Target, an HTH gntR-type domain-containing protein from Bacillaceae: MEYPLKLKSIKRKTLSDMVVDEIITLLTTGKLKPGDKLPSELELVEMLNVSRSVLREALISLETLGVIERRTKEGTFISHKIGTRPYHLMLLLQRI

Starting nanobody, numbered sequentially along the chain: QVQLQESGGGLVEAGGSLRLSCLGSGLIDDLLMMGWFRQAPGKEREFVASIFVISDSTNYADSVKGRFTISRDNAKNTVYLQMSSLKPEDTAVYYCAGIPKGSPRVWGQGTQVTVSS

The structures are models, and every binding effect below was predicted by scoring those modelled interfaces, not measured.

### S103P

Predicted binding with S103P worsens, and by a wide margin. S103 sits in CDR3, where it made only marginal contact with the target's E43. With proline there, the model could not settle on a reliable placement against the target. Proline is rigid, so a likely reason is that it restricts a loop that needs its freedom. The template stayed as it was.

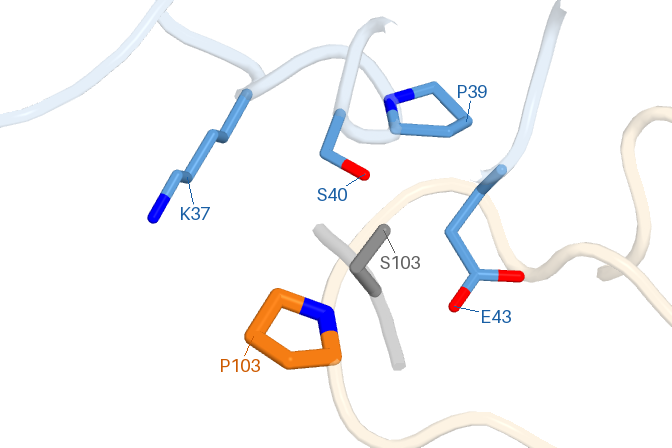
S103P, with the old side chain in gray, the new one in orange and target residues K37, P39, S40 and E43 in blue, the variant laid onto the earlier design's pose. These views use one predicted model apiece and draw its polar contacts as dashes; the text counts only contacts that most of the models share.

### L32I

Carrying L32I, the complex with the target appears more stable than the running best, as modelled. This CDR1 residue rested against the target's L26, L32 and P39. Isoleucine kept L26 and P39 but gave up L32, so a contact count doesn't explain the gain. Both side chains are greasy and equal in size, and perhaps isoleucine's branched shape simply fits this patch better. The edit was carried forward into the template.

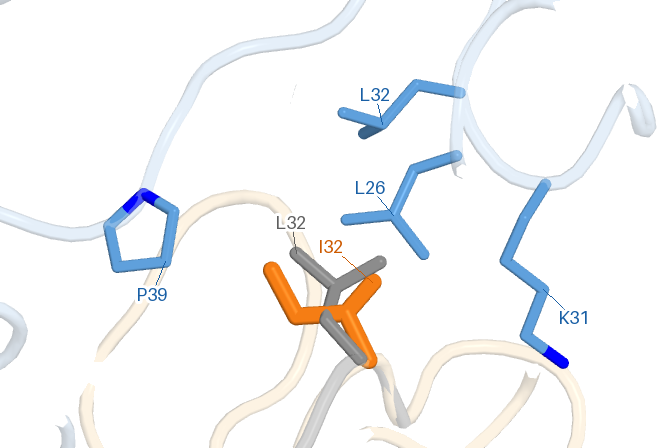
L32I, shown with target residues L26, K31, L32 and P39.

### P100L

Scored P100L. Predicted verdict: a large loss. In CDR3, P100 only grazed the target's P39, and leucine did the same, so the contacts offer no explanation. One possibility is that the flexible leucine no longer holds the loop in shape as the rigid proline did, which would matter to the binder's neighboring residues more than to this one. The template kept P100.

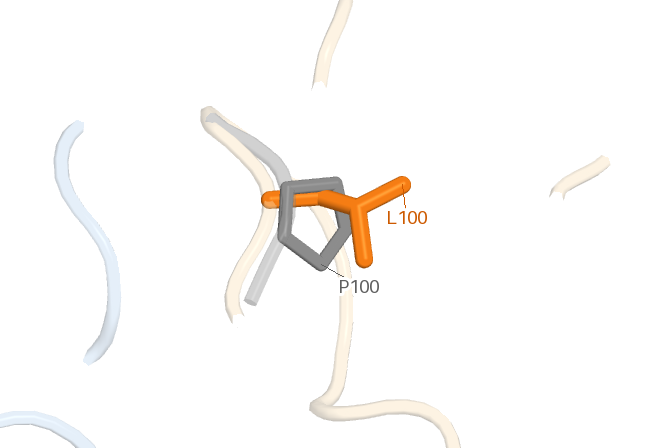
P100L, with no target residue close enough to be drawn.

### F52N

The F52N variant is predicted to show far weaker binding than the running best. F52, in CDR2, lay against the target's L26 and L48 and alongside E22. With asparagine the model gave no dependable pose. The plain inference is that a small polar side chain can't replace a large aromatic one on a surface that is partly greasy. F52 stayed in the template.

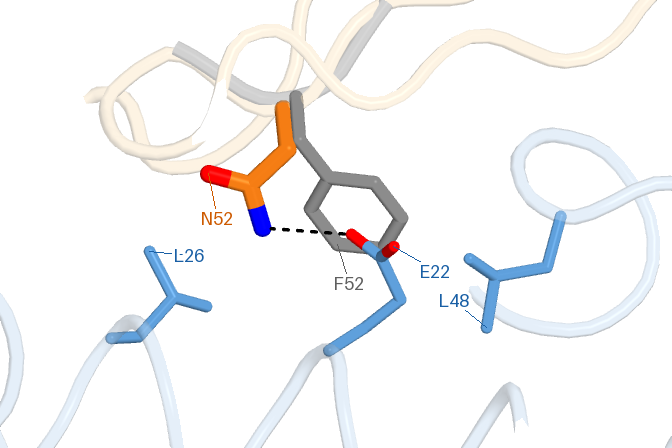
F52N, shown with target residues E22, L26 and L48.

### I54W

Predicted binding with I54W worsens sharply. I54 is another CDR2 residue, and it touched the target's L26, T29 and K31. Tryptophan is also hydrophobic, yet the model found no trustworthy arrangement for it. Since greasiness was kept and bulk was added, size is the likelier problem: the space here seems to suit a medium side chain. The template went on with I54.

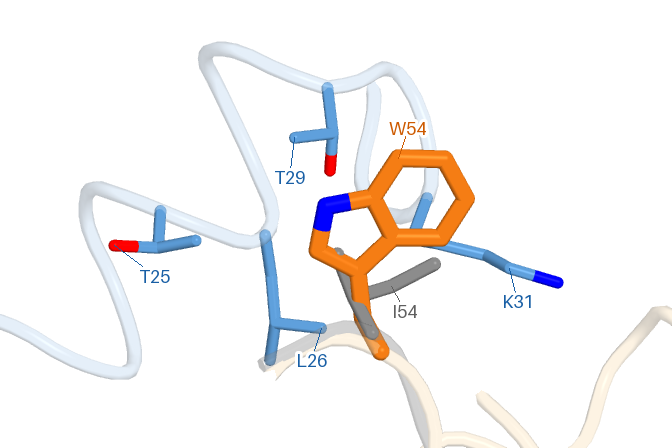
I54W, shown with target residues T25, L26, T29 and K31.

### M34R

Carrying M34R, the complex with the target appears about as stable as the running best, by prediction. M34 belongs to CDR1 and had only a light contact with the target's M47. Arginine made the same light contact. A position that leans so little on the target probably has little to lose, even when a neutral side chain becomes a charged one. With no gain to keep, the template retained M34.

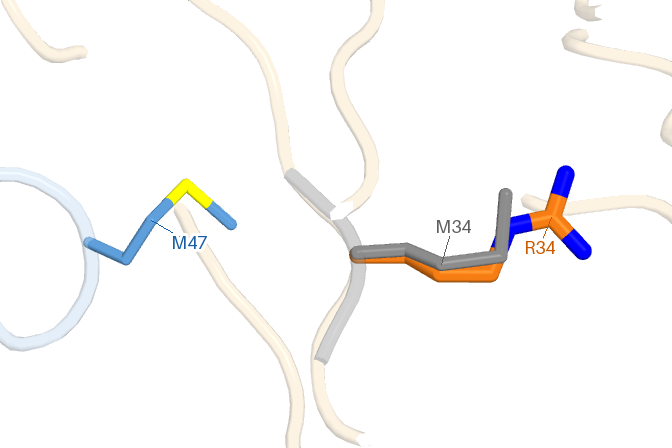
M34R, shown with target residue M47.

### S55Q

Scored S55Q. Predicted verdict: loss. S55, in CDR2, hydrogen-bonded to the target's E22. Glutamine kept that bond, added one to E22's backbone, and reached T25 and L26. Elsewhere, the binder's L31 gained a backbone hydrogen bond to the target's K31, but I54 lost its contact with L26. The longer side chain may have crowded I54 out, though the contacts as a whole don't account for the drop. S55 stayed.

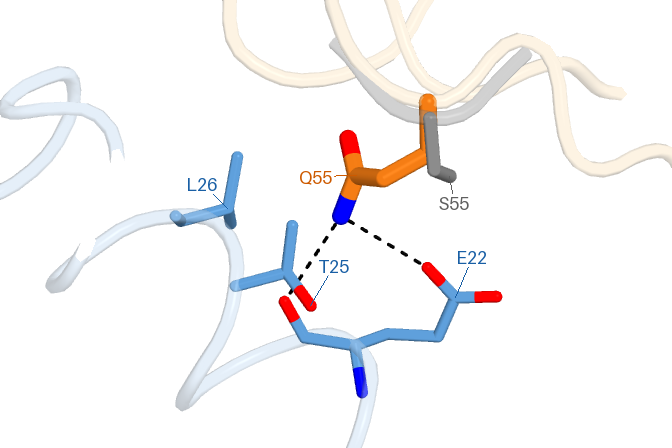
S55Q, shown with target residues E22, T25 and L26.

### F52W

The F52W variant is predicted to show stronger binding than the running best. F52 touched the target's E22, L26 and L48; tryptophan held all three and added I23. Nearby, I54 picked up T25, while the framework residue F37 let go of E46. The larger aromatic surface probably covers more of this greasy patch, in keeping with the poor result for small, polar asparagine. W52 entered the template.

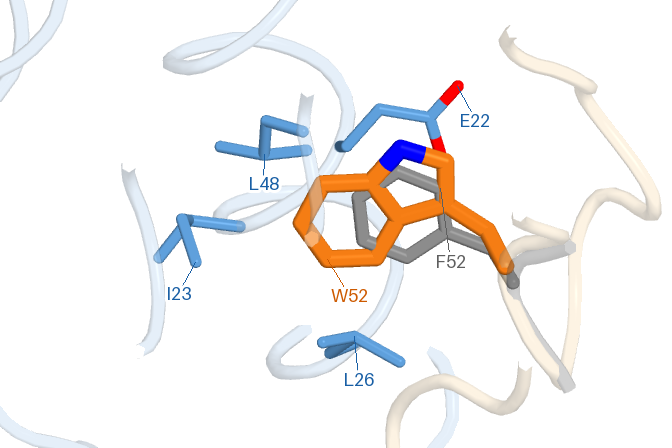
F52W, shown with target residues E22, I23, L26 and L48.

### G102N

Predicted binding with G102N worsens, again by a wide margin. G102 lies in CDR3, and its backbone shared a hydrogen bond with the backbone of the target's K37. Once asparagine was in place, the model could no longer place the binder with confidence. Glycine has no side chain, so the added bulk may have disturbed the loop. The template kept G102.

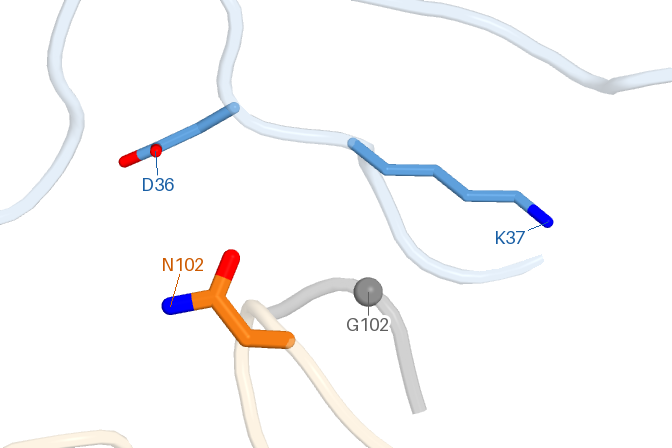
G102N, shown with target residues D36 and K37, the variant laid onto the earlier design's pose.

### S55D

Carrying S55D, the complex with the target appears far less stable than the running best, according to the model. The template's S55 hydrogen-bonded to the target's E22. Aspartate is close to serine in size but negatively charged, and no reliable pose came out. Two negative charges facing each other is the natural suspect, since E22 is acidic. S55 remained.

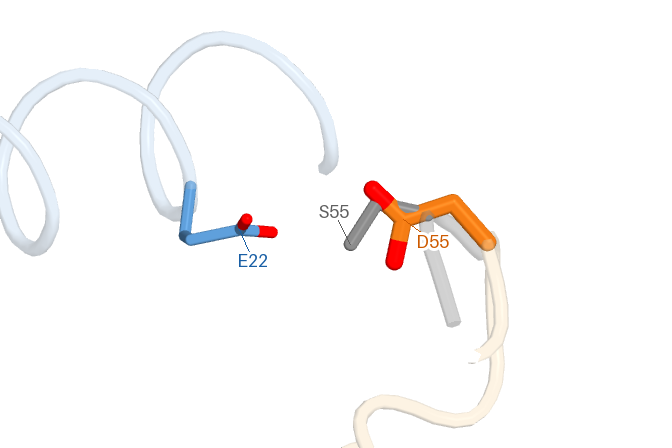
S55D, shown with target residue E22.

### N59F

Scored N59F. Predicted verdict: loss. N59, at the far end of CDR2, lay against the target's L48, and phenylalanine did too. The modelled changes were elsewhere: the binder's K101 came close to the target's K33, which has the same charge, and R105 lost its contact with E43. Either might contribute, but neither follows obviously from the edit, so the cause is unclear. N59 was kept.

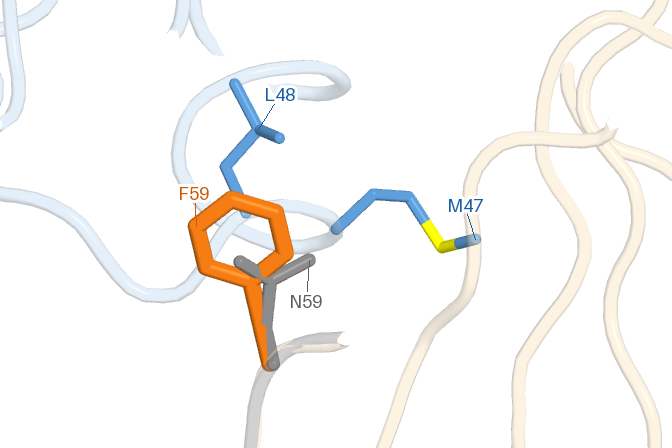
N59F, shown with target residues M47 and L48.

### S103G

The S103G variant is predicted to show stronger binding than the running best. Serine had only a faint contact with the target's E43; glycine had equally faint ones with E43 and P39. K101 also ended up near the like-charged K33, which should not help. The contacts therefore don't explain the gain. Glycine is the most flexible residue, so a freer loop is a fair guess, and it agrees with the poor showing of rigid proline here. G103 joined the template.

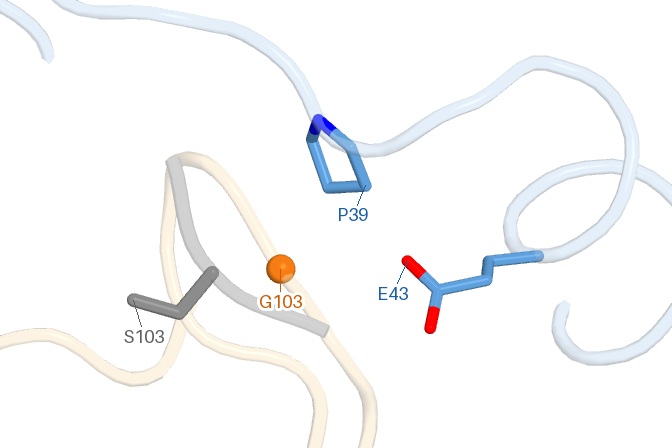
S103G, shown with target residues P39 and E43.

### W52F

Predicted binding with W52F worsens. This edit put the original phenylalanine back into the newer template. It still met the target's E22, L26 and L48 but lost I23, while F47 lost M47 and I54 lost T25. The smaller aromatic ring probably covers less of the surface, which matches the earlier comparison of the same two residues in the other direction. W52 stayed.

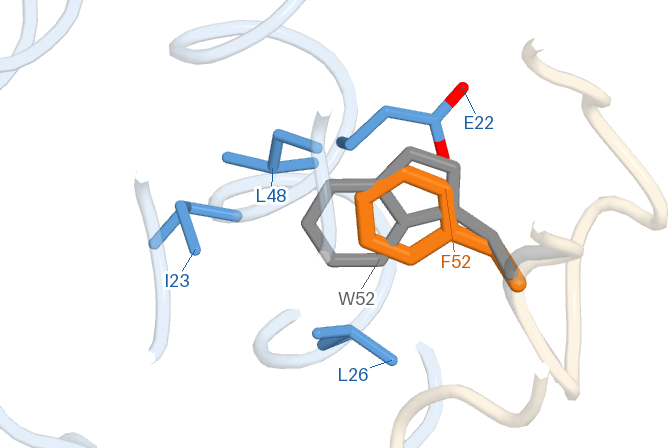
W52F, shown with target residues E22, I23, L26 and L48.

### G35V

Carrying G35V, the complex with the target appears much less stable than the running best, again as predicted. G35 is at the end of CDR1 and only skimmed the target's M47. With valine, the model offered no pose worth trusting. Going from no side chain to a branched one adds bulk, and there may be no room for it. The template kept G35.

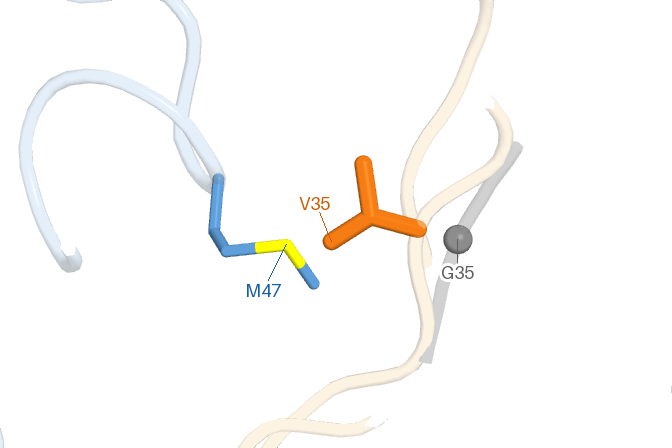
G35V, shown with target residue M47, the variant laid onto the earlier design's pose.

### R105F

Scored R105F. Predicted verdict: a large loss. R105, in CDR3, formed a salt bridge with the target's E46, lay against E46 and M47, and made a backbone hydrogen bond to E43. Phenylalanine gave no dependable pose. It could in principle suit M47, but it has no charge to offer the acidic E46, which is the likely reason. R105 remained.

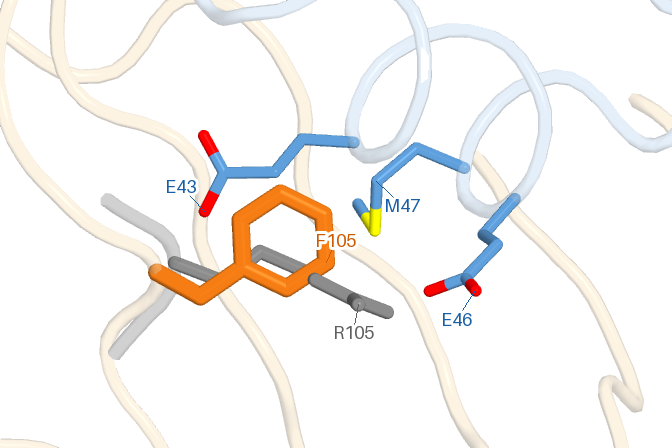
R105F, shown with target residues E43, E46 and M47, the variant laid onto the earlier design's pose.

### G102N, on the newer template

The G102N variant is predicted to show binding on par with the running best. This time asparagine kept the backbone pairing with the target's K37 and added hydrogen bonds to D36 and to K37's backbone. F37 regained E46, and K101 moved away from K33, but R105 no longer lay against E46. Those gains and losses may roughly cancel. The same edit had failed badly when residue 103 was serine; with G103, the loop may accommodate it better. The template kept G102.

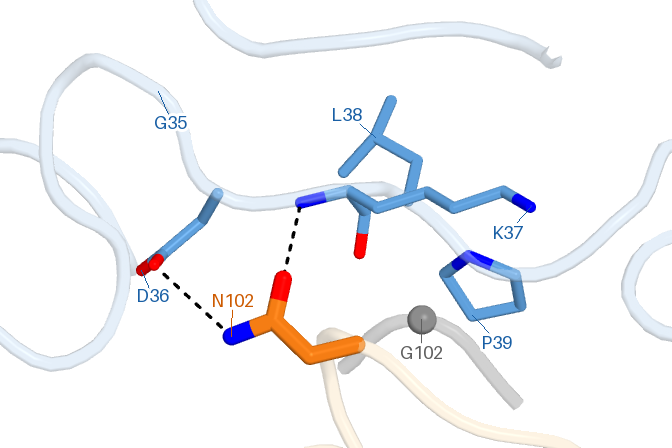
G102N on the newer template, shown with target residues G35, D36, K37, L38 and P39.

### L31D

Predicted binding with L31D worsens greatly. L31, in CDR1, lightly touched the target's K31. An acid beside a lysine looks attractive on paper, but aspartate held no steady contact, and the whole pose shifted. F47 lost M47, W52 lost I23 and I54 lost T25. The charge probably didn't repay the loss of a greasy side chain. L31 stayed.

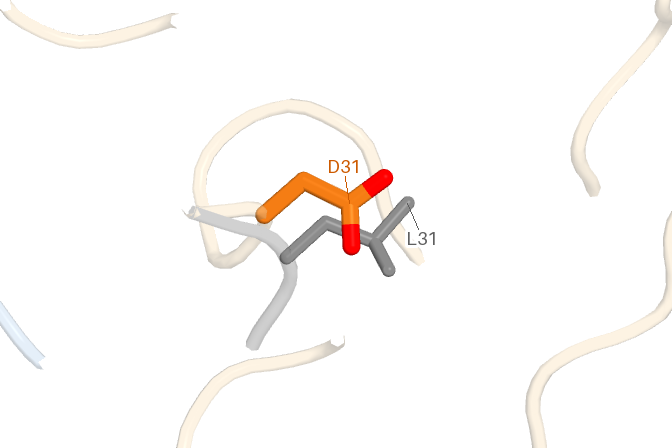
L31D, the old binder laid onto the new pose, with no target residue close enough to be drawn.

### The best design

The overall best carries L32I, F52W and S103G, and is predicted to bind far better than the start: QVQLQESGGGLVEAGGSLRLSCLGSGLIDDLIMMGWFRQAPGKEREFVASIWVISDSTNYADSVKGRFTISRDNAKNTVYLQMSSLKPEDTAVYYCAGIPKGGPRVWGQGTQVTVSS

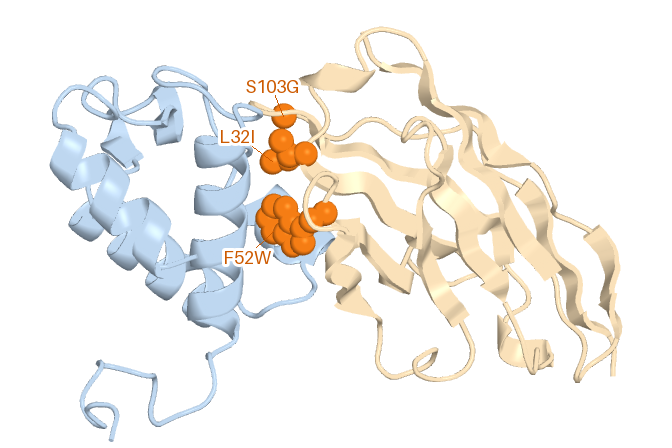
The whole final complex, target in pale blue and binder in pale orange, with the side chains that differ from the start as orange spheres.

### What this target wants from a binder

The predictions favor a broad aromatic at 52, over the target's E22, I23, L26 and L48. Tryptophan beat phenylalanine in both directions, and asparagine did badly. Beside it, position 54 favors a medium greasy side chain such as isoleucine over tryptophan, and position 32 favors isoleucine over leucine.

Near E22, position 55 favors a small, neutral hydrogen-bonder: serine outdid both the longer glutamine and the acidic aspartate. Position 105 favors arginine, which can pair with E46. K101 forms a salt bridge with D36 and looks worth keeping, although it was never varied.

In CDR3, glycine at 103 is favored over serine, and proline is best avoided; P100 is better left alone. Asparagine at 102 appears tolerable only in the newer template, perhaps because of G103. In CDR1, the predictions disfavor valine at 35 and aspartate at 31, while 34 seems forgiving.

The broader lesson is to match grease with grease and charge with opposite charge, but only where the side chain fits. Several of these results, notably at 32, 100 and 103, are not explained by contacts alone.